# Mutating a minibinder against an Acetobacter Mor-domain protein

The starting design is a 63-residue, three-helix minibinder set against a Mor transcription activator domain-containing protein from Acetobacter.

Target sequence: MQPPLSIAWLVDAVGEDAALEFIDGNAGRRLKIPRTADGSQLVELYGMALAQALVDRNYGNDDYQVPLVRGWRAHMLAKRGCCNNEIATRLGTSWRNVQKLLKQAPVDRSRRDRHPAGQLDIFSL

Starting binder: HASSSMLERMLRIATRELERLARRNPRAQRRLDRIAERVDNSPYYRRYLREMIDFKEELERAQ

The two are predicted to dock like this:
Amino acid sequence: MQPPLSIAWLVDAVGEDAALEFIDGNAGRRLKIPRTADGSQLVELYGMALAQALVDRNYGNDDYQVPLVRGWRAHMLAKRGCCNNEIATRLGTSWRNVQKLLKQAPVDRSRRDRHPAGQLDIFSL
Amino acid sequence: HASSSMLERMLRIATRELERLARRNPRAQRRLDRIAERVDNSPYYRRYLREMIDFKEELERAQ
Repeated sequence: MQPPLSIAWLVDAVGEDAALEFIDGNAGRRLKIPRTADGSQLVELYGMALAQALVDRNYGNDDYQVPLVRGWRAHMLAKRGCCNNEIATRLGTSWRNVQKLLKQAPVDRSRRDRHPAGQLDIFSL
Repeated sequence: HASSSMLERMLRIATRELERLARRNPRAQRRLDRIAERVDNSPYYRRYLREMIDFKEELERAQ
């Protein structure tokens, strides 16, 4: 499953599991981001790789608005075997909304519109 | 006309290029974050692709 665009950079840097753990604990919050990862509370809570990714992404910014990404989180938590009630609790939403989120197809390019042509250089258009 | 799957792929490519161009540029990073979140929550891919292309050209001119 492809991650949402807003967090693709984080998944690339630390993998789905670490990204999910961070997002699940912080979704919707505005986090203070230190100027350096070394010695920071981020390293203590999430390890050096995730702390460095956050510091690098937010260079010169003092905070980061963590996106909700409820659809992606719902699918990831379901893959890990979480029941709908646990998913609803973690997402901060209703059980019925979790059903709705899980009934939405994950982003699946093979089923939506197939690309016969492969890669495009969109900046040449 | 580009399909929605093709537009989504183009948006991902554009996002990766913008991530590279916006490194160590805090205003650019905040703008990228806002655009990406809007794309994640909306089906208007062609409009956002135009916005990302324009943004890339702005960053390239500033180099």

The binder's second helix lies along the target's Pro4 to Ser6 and Arg57 to Asp62. Its first helix reaches target Gln2, Leu5 and Asp12, as well as the C-terminal tail around Phe123. All structures and binding changes here are computed predictions, not observations.

Each design is compared with the baseline, the best binder so far, and its mutations are carried forward only if it improves on that baseline.

## Design 1: A36V

The binder's Ala36, in helix 2, rests against target Leu5 and Ser6. Going by predicted binding, would you keep A36V or drop it?

Drop it; predicted binding suffers. Valine touches the same residues, but the binder shifts and its Pro26 loses a backbone hydrogen bond to target Asn61. The branched side chain probably needs more room than this spot offers.

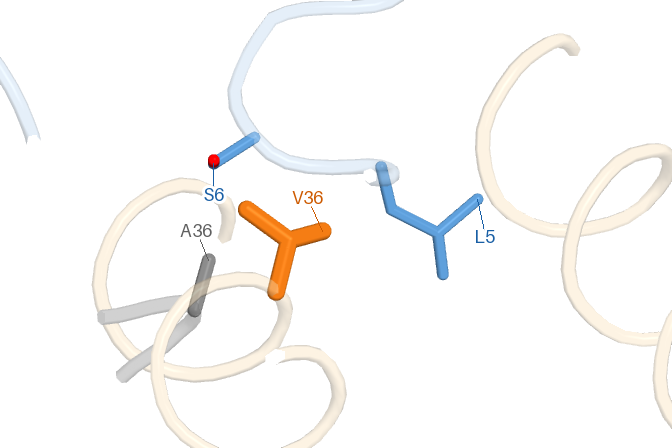
A36V beside target Leu5 and Ser6, with the old side chain gray, the new one orange and target residues blue. In every panel, a dashed line is a polar contact in that particular model; a bond that most other predictions lack is treated as absent in the text.

## Design 2: R24L

The binder's Arg24, in the loop after helix 1, lies against target Tyr59. Would you expect R24L to destabilise the complex?

Yes, the modelled complex is greatly destabilised. Leucine still meets Tyr59, but the binder moves, losing its hydrogen bonds to target Asn61 and its contact with Gly60. Arginine's long, charged side chain may suit this aromatic ring better than a short hydrocarbon does.

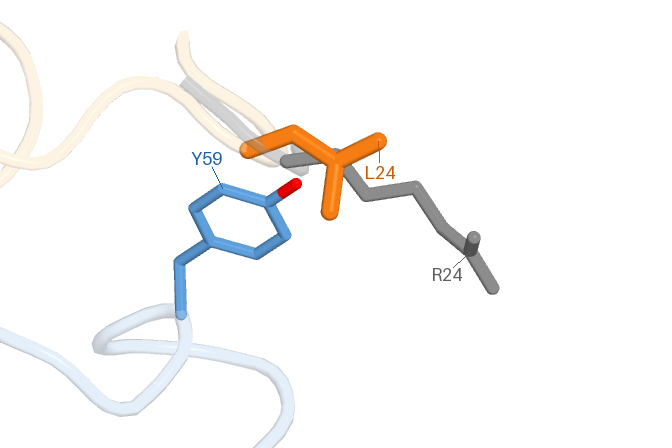
R24L beside target Tyr59.

## Design 3: R24K + D40S

Besides Arg24, this changes the binder's Asp40 in helix 2, which touches target Pro4 and Leu5 and hydrogen-bonds to Ser6 and the Leu5–Ser6 backbone. Is it true that R24K + D40S is predicted to bind more poorly than the baseline?

Yes, far more poorly, and no reliable binding arrangement emerges. Serine may be too short to replace aspartate's hydrogen bonds, though the lysine could also be responsible.

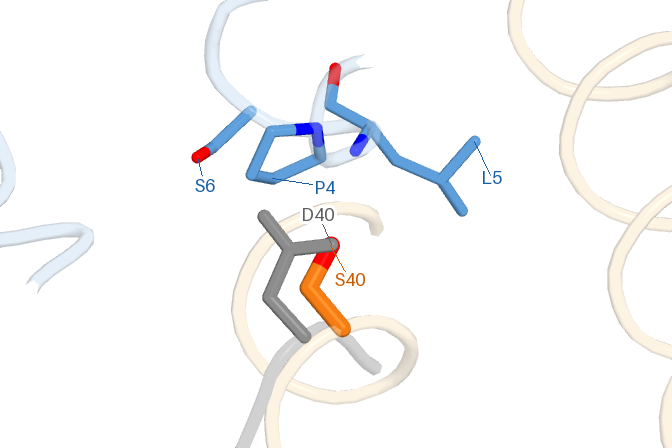
D40S overlaid on the baseline pose, with target Pro4, Leu5 and Ser6.

## Design 4: D33Y

The binder's Asp33, in helix 2, forms a salt bridge with target Arg57. Would D33Y hurt the predicted grip?

Yes, it weakens in the model. Tyrosine settles against target Trp9 and Arg57, but the binder shifts, and its Glu19 and Gln29 both let go of Arg57. The bulky ring seems to disturb more than it adds.

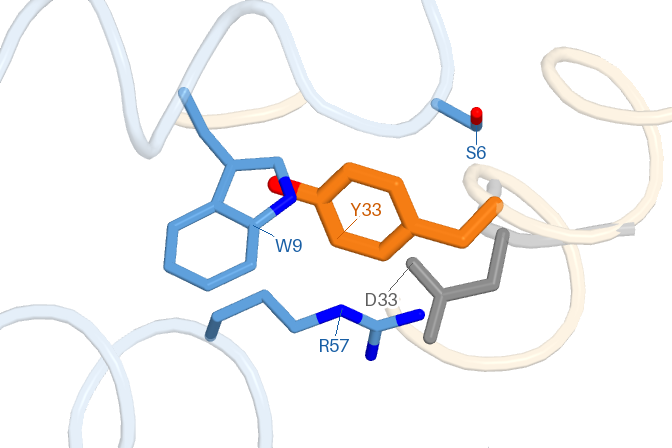
D33Y with target Ser6, Trp9 and Arg57, the old binder overlaid on the new pose.

## Design 5: E17V + R30L

The binder's Glu17, in helix 1, touches target Phe123. Its Arg30, in helix 2, hydrogen-bonds to target Asn61 and pairs with Asp62. Should E17V + R30L bind better or worse?

Neither; predicted binding is about the same. The binder repositions, and neither new side chain keeps a lasting contact. The original contacts appear dispensable, unless the two mutations offset each other.

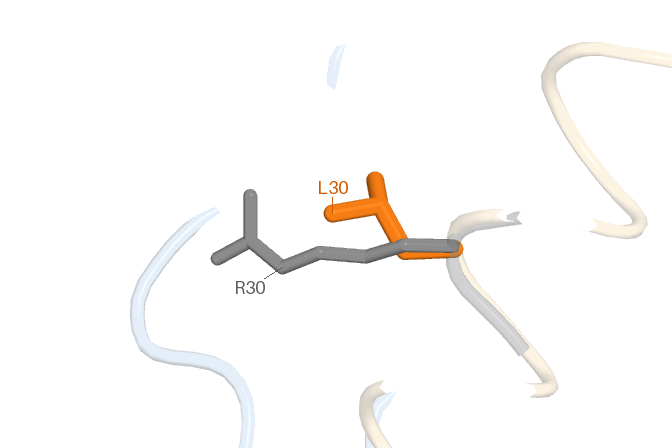
R30L, with the old binder overlaid on the new pose and no target residue near enough to draw.

## Design 6: R9N + D40E

The binder's Arg9, in helix 1, has no persistent target contact, while Asp40 holds target Pro4 to Ser6. How does predicted affinity change with R9N + D40E?

It falls steeply, and the binder finds no dependable position. Glutamate keeps the charge, but its extra carbon may misplace the carboxylate. An effect of R9N cannot be excluded.

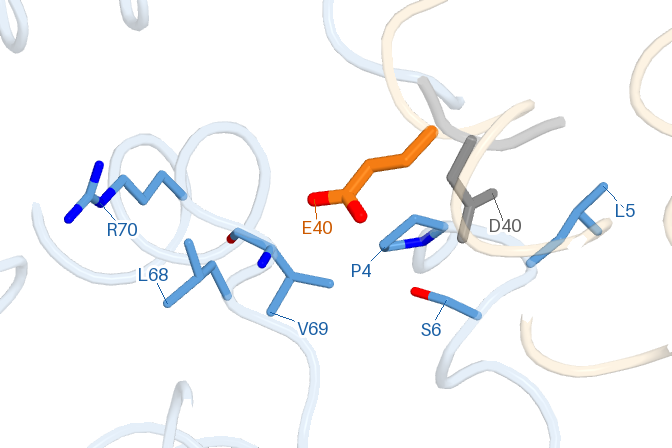
D40E with target Pro4 to Ser6 and Leu68 to Arg70.

## Design 7: E37R

The binder's Glu37, in helix 2, only grazes target Ser6 and Pro67. On the prediction, is E37R one to keep or drop?

Keep it; predicted binding improves. Arginine hydrogen-bonds to the backbone of target Gln65 and lies against Pro67. As the binder adjusts, its Gln29 gains a backbone hydrogen bond to target Arg57, while Pro26 loses its bond to Asn61. Arginine's reach and hydrogen-bond donors probably let it engage a strand that glutamate could not. E37R becomes the baseline.

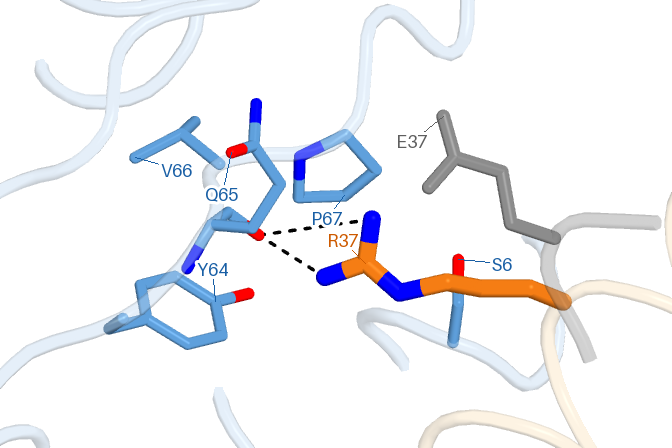
E37R with target Ser6 and Tyr64 to Pro67.

## Design 8: S4D + V39A

In this baseline the binder's Ser4, in helix 1, has no lasting target contact, and Val39, in helix 2, touches target Leu5. Would you expect S4D + V39A to make the complex less stable?

No, it is predicted to be more stable. Asp4 also stays clear of the target, but the binder shifts and Ala39's backbone hydrogen-bonds to target Arg109. The smaller side chain may allow that approach, though neither mutation is tested alone. Both join E37R in the baseline.

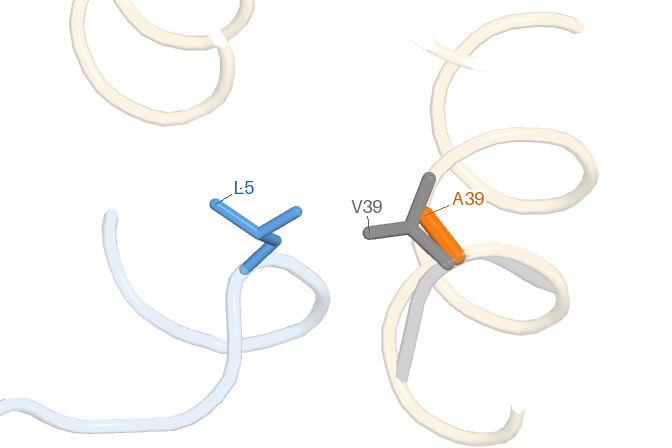
V39A beside target Leu5, the old binder overlaid on the new pose.

## Design 9: P26V + R46V

The binder's Pro26 starts helix 2 and rests on target Gly60 and Asn61; Arg46, in helix 3, makes no regular contact. Is it fair to expect poorer binding from P26V + R46V?

Yes, predicted binding is much poorer. The binder shifts, Val26 meets target Tyr59 instead, and Val46 stays off the interface. Proline's rigidity may shape the helix start, but valine also suits helices less well than arginine, so either mutation could matter.

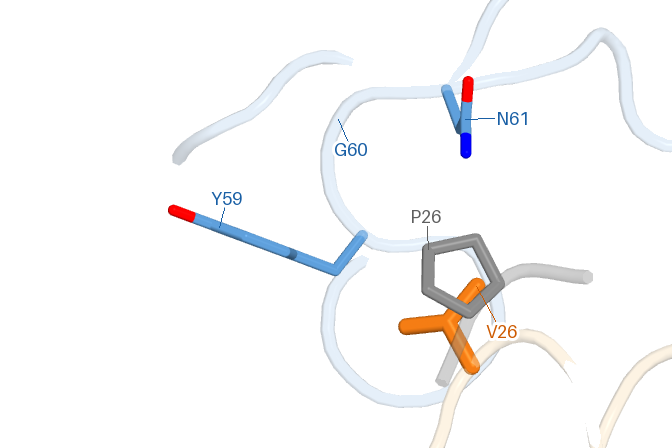
P26V with target Tyr59, Gly60 and Asn61.

## Design 10: A39R + D40S

The binder's Ala39 bonds to target Arg109 through its backbone. Asp40 now also forms a salt bridge with Arg109 and touches target Val107. Would A39R + D40S loosen the modelled grip?

Yes, severely, with no trustworthy pose predicted. Adding a positive charge and removing a negative one beside Arg109 is plausibly unfavorable, although the two effects cannot be separated.

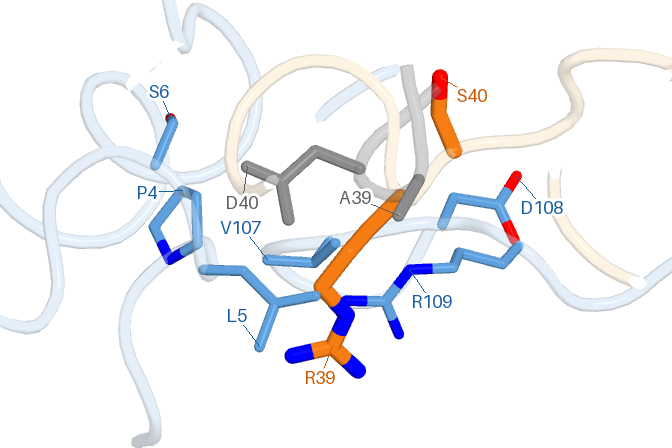
A39R + D40S overlaid on the baseline pose, with target Pro4 to Ser6 and Val107 to Arg109.

## Design 11: R12T

The binder's Arg12, in helix 1, touches target Gln2 and Leu5, hydrogen-bonds to Gln2 and the Pro3 backbone, and sits near the like-charged Arg109. Before ordering R12T, would you predict better or worse binding?

Neither; the prediction is about level. Threonine only brushes Gln2 and Leu5, and the shifted binder loses the salt bridge from Asp33 to target Arg57. Relief from charge repulsion may balance the lost contacts.

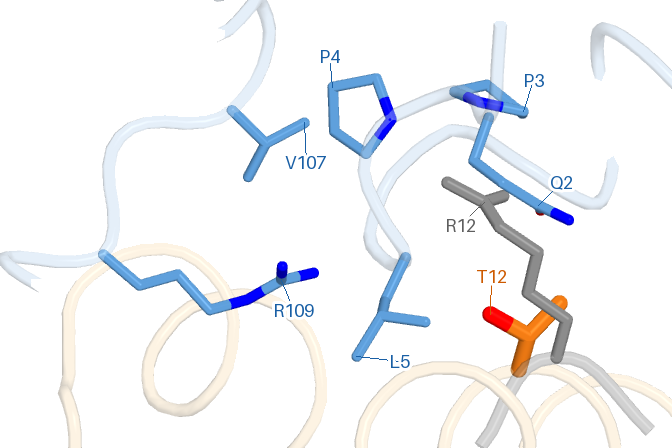
R12T with target Gln2 to Leu5, Val107 and Arg109.

## Design 12: R37K + S42R

The binder's Arg37 engages target Gln65 and Pro67, while Ser42, in the loop after helix 2, skims target Arg109. What does R37K + S42R do to predicted affinity?

It drops sharply. Lys37 merely grazes target Ser6, Arg42 finds no stable partner, and the binder's Ala39 and Asp40 lose their bonds to Arg109. Lysine may be unable to stand in for arginine, and Arg42 may repel Arg109; the blame could lie with either.

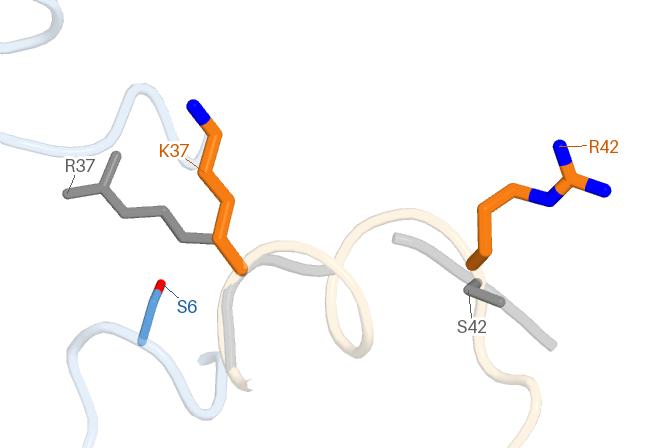
R37K + S42R with target Ser6, the old binder overlaid on the new pose.

## Design 13: A36N

The binder's Ala36 still sits against target Leu5 and Ser6. Judging by modelled binding, would you keep A36N?

No; predicted binding suffers badly, and the binder's placement becomes uncertain. As with valine, a larger side chain probably crowds the site, and asparagine also brings a polar group up against Leu5.

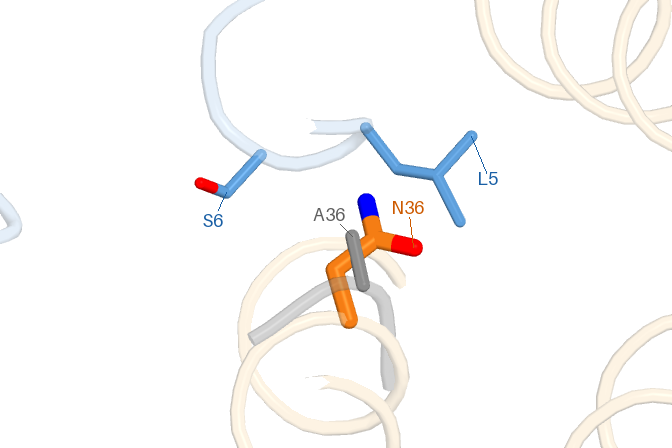
A36N overlaid on the baseline pose, with target Leu5 and Ser6.

## Design 14: R16E + A39N

The binder's Arg16, in helix 1, forms a salt bridge with target Asp12, and Ala39's backbone meets target Arg109. Is R16E + A39N likely to destabilise the complex?

Yes, the predicted loss is large, leaving no convincing pose. Glutamate would face Asp12 with a like charge, and asparagine may crowd position 39. Either could account for it.

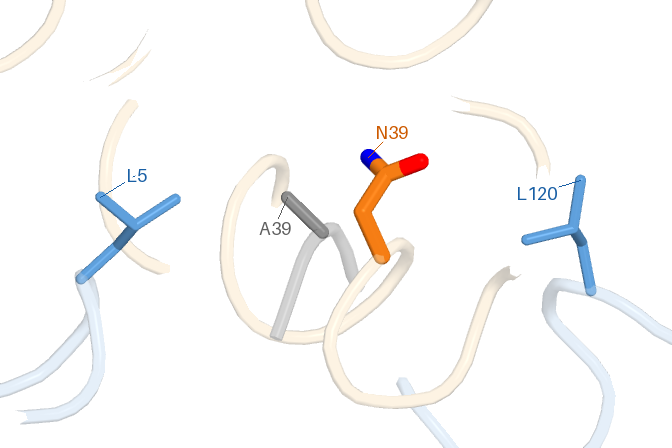
A39N overlaid on the baseline pose, with target Leu5 and Leu120.

## Design 15: Y48K

The binder's Tyr48, in helix 3, has no sustained contact with the target. A colleague expects Y48K to bind more poorly. Does the prediction agree?

Yes, predicted binding is far poorer, with no well-defined complex. Interface contacts do not explain this; the ring may support the binder's own fold.

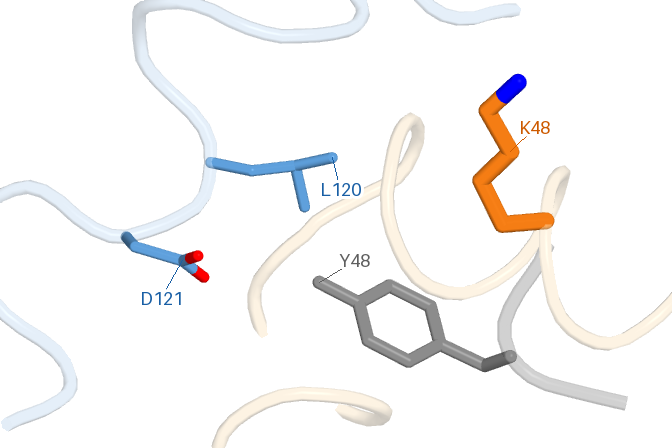
Y48K overlaid on the baseline pose, with target Leu120 and Asp121.

## Design 16: R12K + P43Q

The binder's Arg12 holds target Gln2, Pro3 and Leu5. Its Pro43, in the loop before helix 3, lightly touches target Arg109, Arg111 and Arg112. Would R12K + P43Q hurt the computed grip?

Yes, predicted binding weakens. Gln43 gains packing and a backbone hydrogen bond with Arg109, but Lys12 hardly reaches Gln2 and Leu5. Lysine may give up arginine's contacts while keeping its repulsive charge, though removing the proline could also cost something.

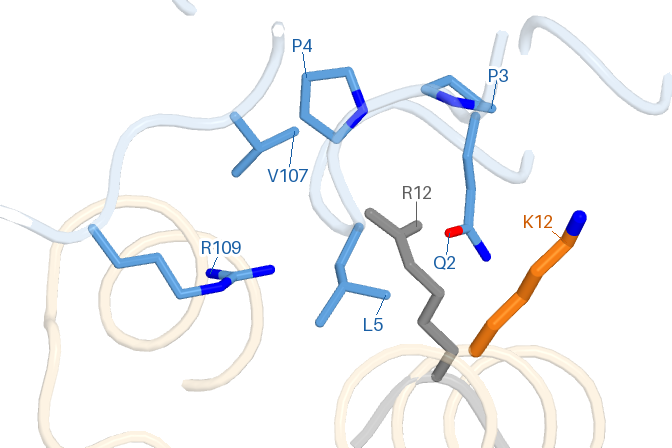
R12K with target Gln2 to Leu5, Val107 and Arg109.

## Design 17: Y45F

The binder's Tyr45, in helix 3, lies against target Arg109. Is Y45F expected to bind better or worse?

Much worse, by prediction. Phenylalanine loses that contact, the binder shifts, and its Asp40 leaves target Val107. Only a hydroxyl is removed, so it presumably helps position the ring, although the contacts do not show how.

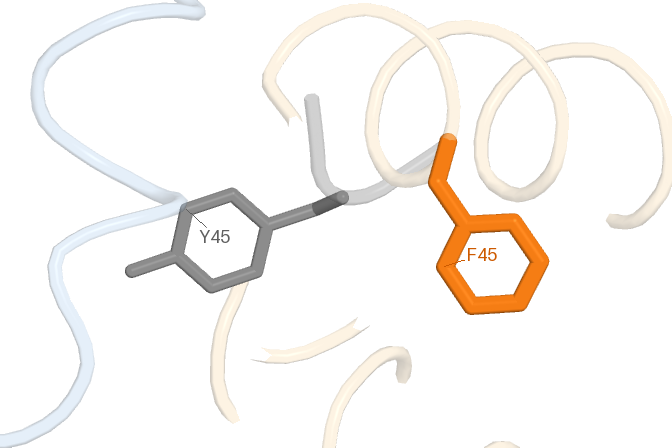
Y45F, with the old binder overlaid on the new pose and no target residue near enough to draw.

## Design 18: R12H

The binder's Arg12 bonds to target Gln2 and Pro3 and touches Leu5, close to the positive Arg109. How does predicted affinity respond to R12H?

It rises. Histidine keeps the packing on Gln2 and Leu5 and the hydrogen bond to the Pro3 backbone, while the binder's Leu11 gains contact with Leu5. Being mostly uncharged, histidine probably avoids the repulsion while preserving contacts that threonine and lysine lose. R12H joins the baseline.

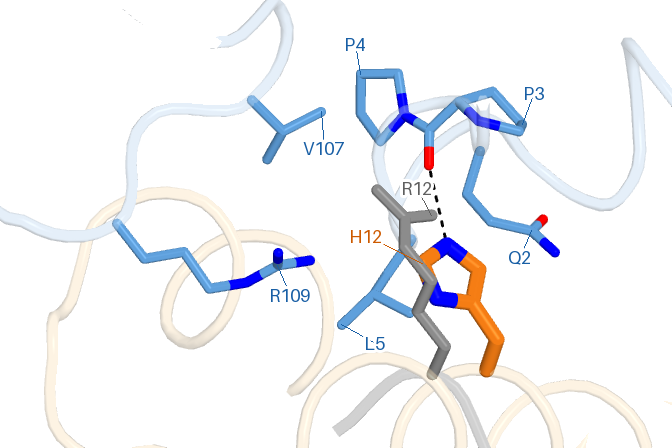
R12H with target Gln2 to Leu5, Val107 and Arg109.

## What this target wants from a binder

The best design carries S4D + R12H + E37R + V39A. Its predicted binding is far better than the starting design's, and its interface is modelled with confidence.

Final binder: HASDSMLERMLHIATRELERLARRNPRAQRRLDRIARRADNSPYYRRYLREMIDFKEELERAQ

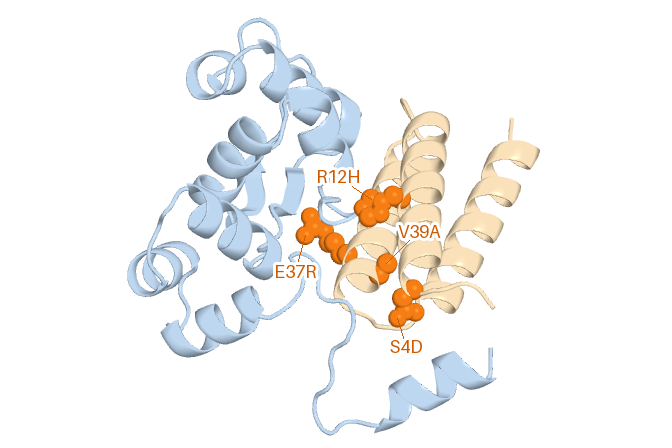
The final complex, with the target pale blue, the binder pale orange and the mutated side chains as orange spheres.

The predictions favor a close fit around the target's N-terminal segment and Arg109. On the binder, that means a small alanine at 36, a histidine at 12 that hydrogen-bonds without adding charge, and an aspartate at 40 linking target Leu5, Ser6 and Arg109. Every replacement of Asp40 fares badly, though always alongside another mutation. Alanine at 39 is favored with the same caveat.

Around this core, the predictions favor binder arginines at 37, reaching the target's Gln65 backbone, and at 24, against target Tyr59. They also favor binder Tyr45 against target Arg109 and Tyr48 left intact. Support for binder Pro26, and for Arg16 opposite target Asp12, comes only from paired mutations, while positions 17 and 30 seem more tolerant.

The changes to avoid, on these predictions, are added bulk at binder positions 33 and 36 and, probably, positive charge near target Arg109. Even a conservative swap such as Y45F can carry a large predicted cost.